Designing a helical minibinder against an ArsR-type helix-turn-helix domain

The chemical problem at this site is that greasy and charged groups sit side by side. The target, an HTH ArsR-type domain-containing protein from Spirochaetota, presents valine, methionine and isoleucine among serines, glutamines, lysines, arginine and glutamate. A binder has to cover the nonpolar surface while leaving the polar groups with partners or access to water.

Target sequence, which may be one domain of the protein: MVRHVQGVGMQNDTPKAEILAQVMEKFDKNQCALVERMLSIMSNPVRFHILCALEKESFSVSELMVLSNSHVSNVSQQLKMMTLAGYISKERQGKQIIYTLKDGRIRELIHKLEELFGDTR

Starting binder, 89 residues: SMTLRERSEEGIKKAEELKKKLEEMRKSGKMPPELAKLLISIANQMIKLYKKILENPDDPEVVEDAQDHLELLGAAIADLMEKNEKANQ

The binder uses its second and third helices. Its L38, I42 and L73 cover a patch formed by target M65, V66 and V72, while its E71, L72 and A75 lie against I97 on a target strand. Salt bridges reach target E63, K80 and R92.

All structures and effects here are computed, with each verdict coming from a modelled interface and none from an assay. Each variant is built on, and compared with, the best design so far, which I call the template.

L72T, in the binder's third helix, leaves predicted affinity about where it was. Leucine rests against target I97, whereas the shorter threonine meets target V61. Binder L38 also picks up target V72, and binder A76 picks up M65. These new contacts may make up for the lost one. The starting design remains the template.

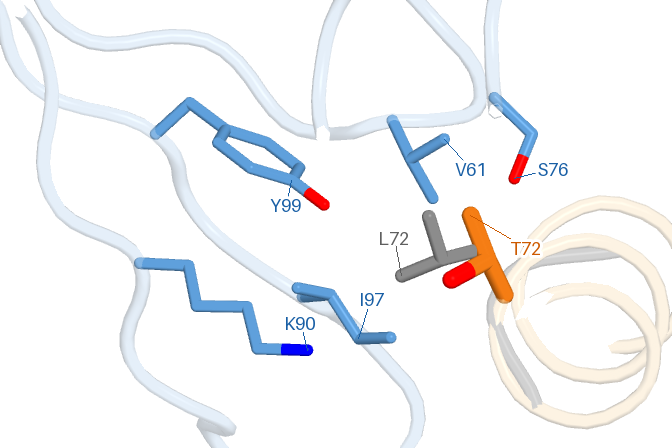
L72T, with the old side chain in gray, the new one in orange, and target V61, S76, K90, I97 and Y99 in blue. Throughout, dashed lines are the polar contacts of just the one model drawn; the description keeps to bonds found in a majority of the models.

D79E, further along that helix, makes no real difference to the ranking. Aspartate hydrogen bonds to target S62 and Q96. Glutamate keeps both and reaches S60 too, but brings its negative charge close to target E63, and binder L38 loses touch with V66. The added bond and these costs plausibly cancel, and D79 stays.

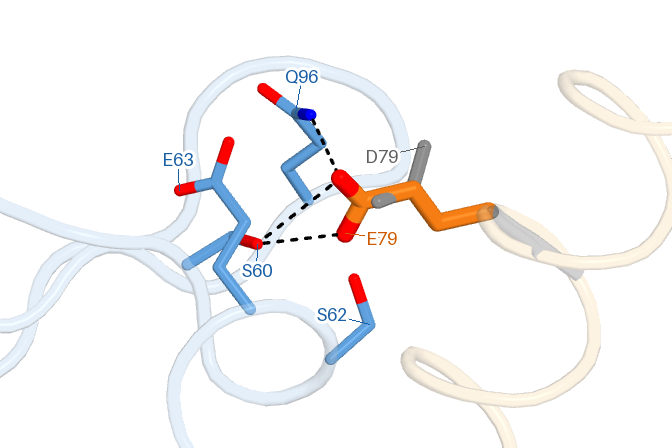
D79E, shown with target S60, S62, E63 and Q96.

L72F is a large predicted loss. Where leucine sat against target I97, there are no new contacts to read, because the model cannot place this variant with confidence. Since the smaller threonine is tolerated, a likely explanation is that the position has little room for a rigid aromatic ring.

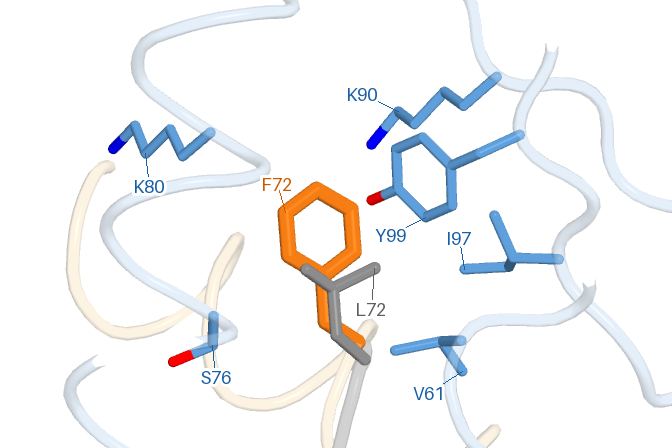
L72F among target V61, S76, K80, K90, I97 and Y99.

With A75L, also in the third helix, predicted affinity falls sharply. Leucine touches target I97 just as alanine does. Binder L72 gains target S76 and binder A76 gains M65, but binder D79 no longer nestles against Q96. My inference is that the extra bulk shifts the helix away from a close fit with the target strand.

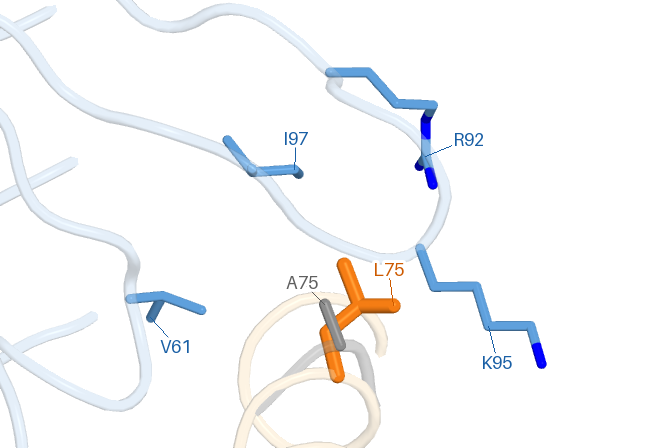
A75L beside target V61, R92, K95 and I97.

A75Q ranks far worse than the template. The alanine contact with target I97 gives way to a complex with no reliable predicted arrangement. A nonpolar and a polar replacement both do badly here, which points to size as the shared problem. A methyl group may be about all that fits.

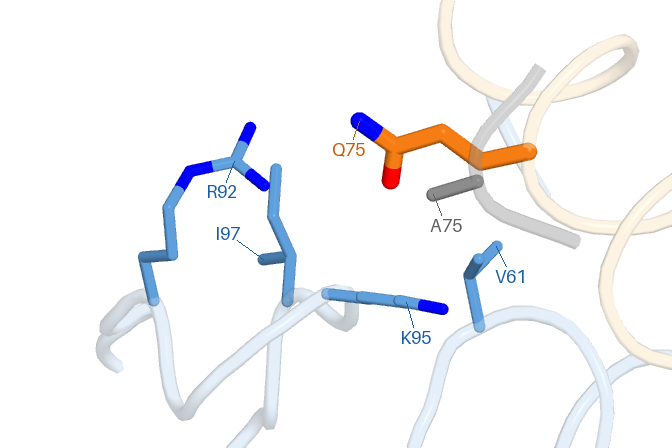
A75Q in the setting of target V61, R92, K95 and I97.

Q45A, in the binder's second helix, is a predicted gain. Glutamine lies against target V72 and S73, and alanine only grazes them, so added contact cannot explain the result. Perhaps removing a flexible polar side chain spares the cost of immobilizing it and stripping its water; alanine also favors helix formation. This variant becomes the template.

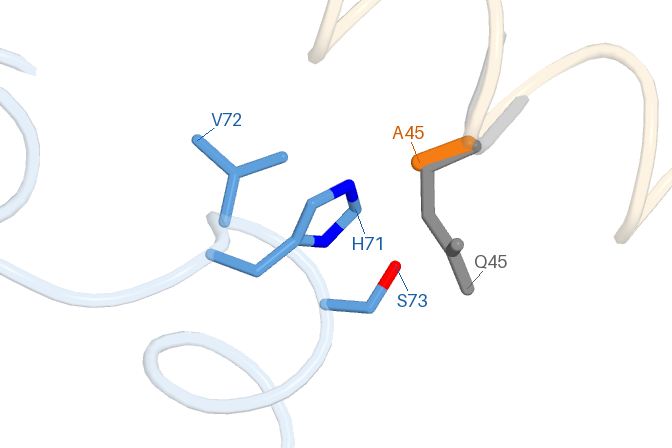
Q45A next to target H71, V72 and S73.

D68M gives a poorer predicted binder. This third-helix aspartate forms a salt bridge with target K80. Methionine still lies against the lysine but cannot pair with its charge. Nonpolar contact seems an inadequate substitute, even with binder D65 available to the same lysine.

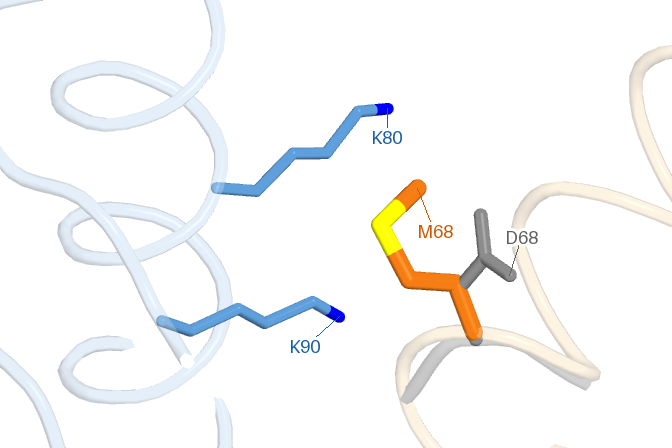
D68M with target K80 and K90.

E71W is predicted to be severely damaging. The glutamate, one turn further on, both pairs with target R92 and leans on I97. With tryptophan, the binder's placement becomes uncertain. The change removes a charge and adds a bulky ring at once, and either could be responsible.

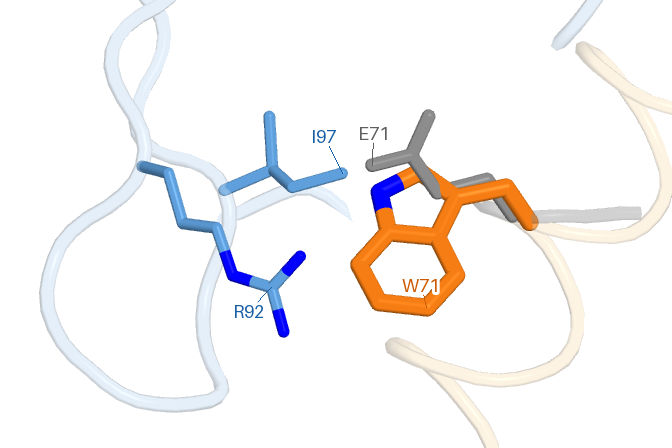
E71W alongside target R92 and I97.

K83V is predicted to be tolerated, with no clear gain. Lysine, late in the third helix, forms a salt bridge with target E63, while valine makes no lasting contact with the target. Elsewhere, binder D68 settles more closely against K80. A charge pair at the edge of an interface competes with water, which may be why this one is dispensable. The template keeps K83.

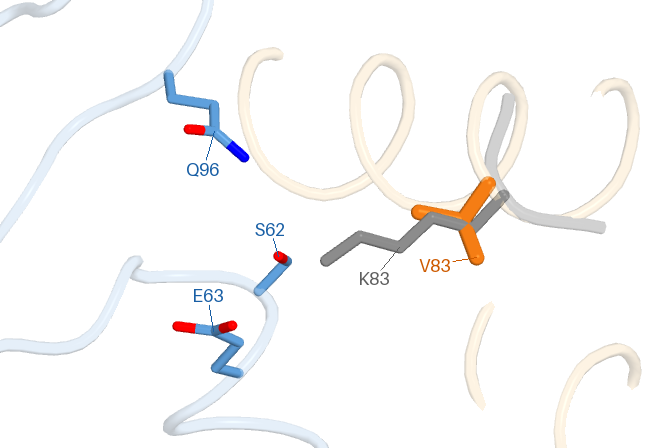
K83V near target S62, E63 and Q96.

Predicted affinity drops steeply with A76L. Alanine sits directly against target S62, and the leucine variant yields no dependable docking geometry. As with its neighbor at binder position 75, the third helix probably passes too close to the target here to accept a larger side chain.

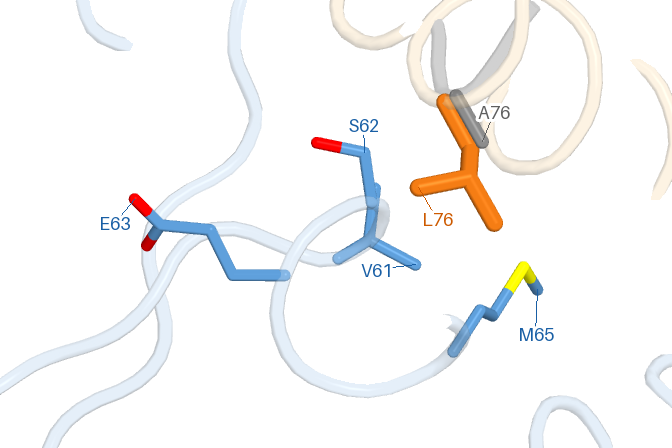
A76L, with the variant laid onto the earlier design's pose, beside target V61, S62, E63 and M65.

S41E, in the second helix, raises predicted affinity. Serine hardly reaches target V72. Glutamate lies along H71 and V72 and hydrogen bonds to the V72 backbone, and binder D68 also draws closer to K80. A backbone NH where a helix begins often lacks an internal partner, so it is a natural match for a carboxylate, and that may be the benefit here. The template now carries Q45A+S41E.

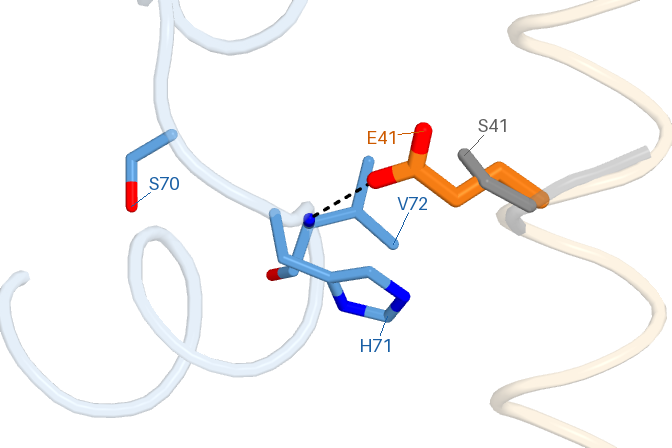
S41E with target S70, H71 and V72.

L80F ranks worse than this template. The third-helix leucine touches target S62, and phenylalanine extends to V66 as well. Binder L72 gains V61, and binder A76 gains M65 and a backbone hydrogen bond to S62. However, binder L38 loses V66, L72 loses I97 and L73 loses M65. The ring appears to rearrange the interface at the expense of established hydrophobic contacts.

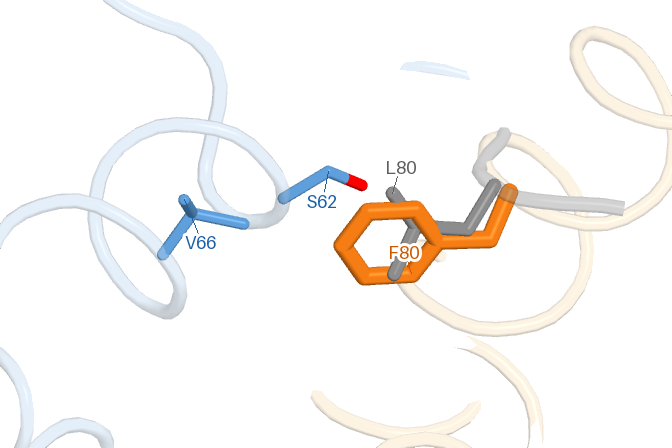
L80F against target S62 and V66.

I42K brings a heavy predicted loss. Isoleucine, in the second helix, covers target M65 and V72, and with lysine the model finds no convincing way to seat the binder. Lysine differs in shape and would bring a charge onto a nonpolar patch, so it probably fails to reproduce the snug hydrophobic fit.

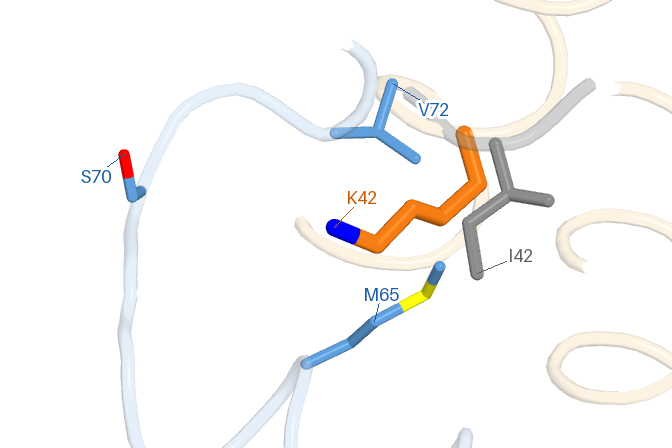
I42K, shown with target M65, S70 and V72.

For L73F, the ranking is essentially unchanged. Leucine contacts target M65 and V72 from the third helix, and phenylalanine keeps both while adding S76. There seems to be room for a larger hydrophobic group here, but no reward for it, so L73 stays.

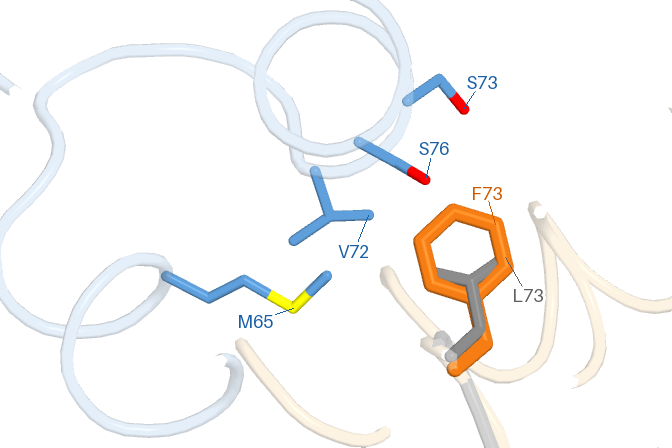
L73F among target M65, V72, S73 and S76.

M25L is neutral in the prediction. The position is in the binder's first helix, and neither methionine nor leucine holds any steady contact with the target. That is unsurprising for a conservative swap away from the interface, and the change is not kept.

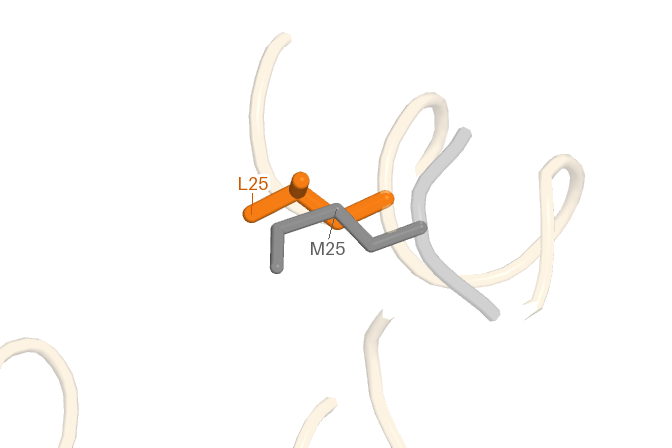
M25L, with no target residue close enough to be drawn.

I42F is a much poorer predicted binder. Phenylalanine contacts target M65 and V72, as isoleucine does, and binder L72 and L80 gain V61 and V66 respectively. But binder E41 no longer lies along H71 and V72, and binder D68 loosens against K80. Taken with the lysine result, this suggests that position 42 needs the right shape as well as hydrophobicity.

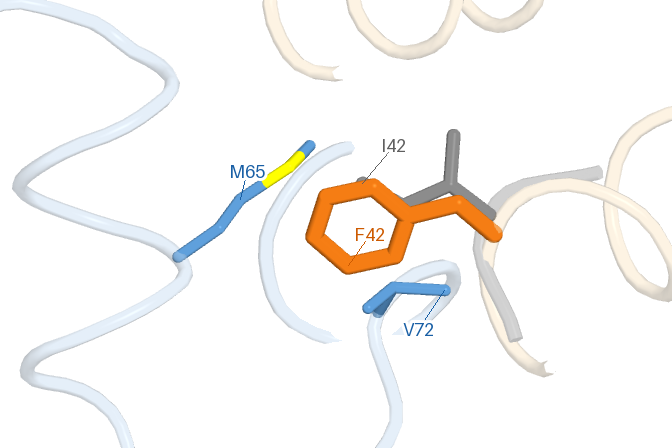
I42F against target M65 and V72.

Predicted affinity falls with L73E. Leucine's firm contact with target M65 and V72 becomes a glancing one with those residues, S73 and S76. A new salt bridge between binder E71 and target K90 does not make up the difference. Since phenylalanine is tolerated, the likely trouble is replacing nonpolar cover with a carboxylate that is costly to bury.

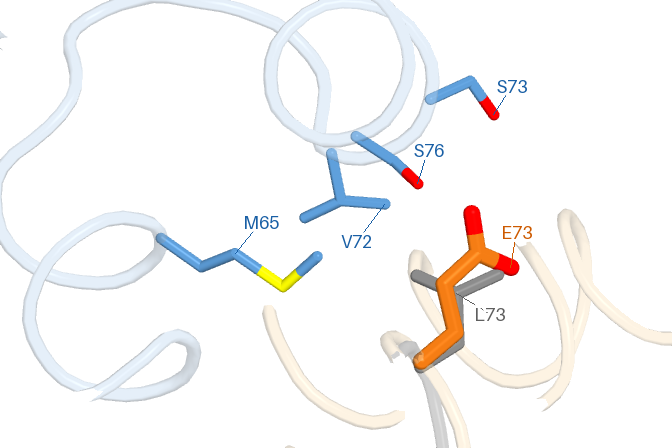
L73E with target M65, V72, S73 and S76.

E41I ranks far below the template. Isoleucine still touches target V72, but the H71 contact and the backbone hydrogen bond are gone, and binder L73 loses V72 as well. Both serine and isoleucine fare worse than glutamate, so the position seems to want a side chain long enough to reach the target backbone and able to accept a hydrogen bond there.

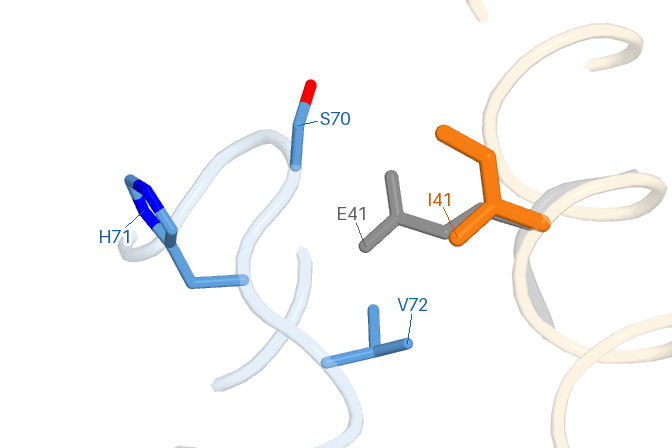
E41I beside target S70, H71 and V72.

The best design overall is Q45A+S41E, which ranks far better than the start and has a confidently predicted interface.

Final sequence: SMTLRERSEEGIKKAEELKKKLEEMRKSGKMPPELAKLLIEIANAMIKLYKKILENPDDPEVVEDAQDHLELLGAAIADLMEKNEKANQ

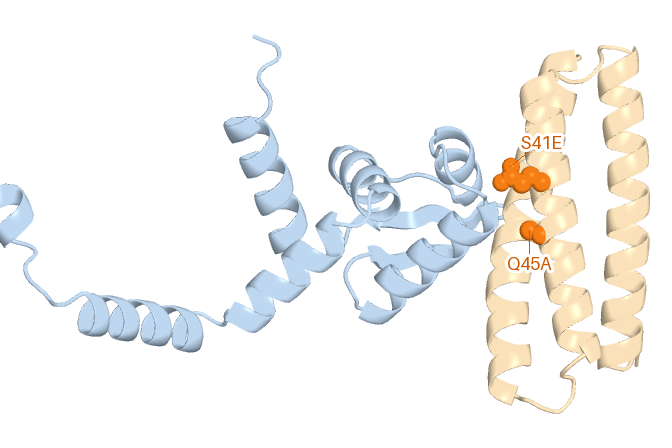
The whole final complex, with the target in pale blue, the binder in pale orange, and the side chains changed from the start as orange spheres.

So what does this target want? The predictions favor hydrophobic cover over its M65, V66 and V72, supplied by binder L38, I42 and L73. Position 42 does best as isoleucine, with both lysine and phenylalanine heavily penalized, while position 73 accepts leucine or phenylalanine but suffers with glutamate. At the edge of that patch, they favor a glutamate at binder position 41 to meet the target V72 backbone, and alanine over glutamine at 45.

Along the third helix, the predictions favor keeping alanine at 75 and 76, facing target I97 and S62, and avoiding phenylalanine at 72 and 80. They also favor acidic side chains at binder 68 and 71, opposite target K80 and R92, and accept either aspartate or glutamate at 79 for hydrogen bonding to target S62 and Q96. Binder D65 and H69 complete the modelled contacts around target S76, Q77 and K80, though neither is varied here, and the salt bridge from binder K83 appears optional. Above all, the predictions argue against adding bulk just to touch more of the target, since several variants that gain contacts lose others and rank worse.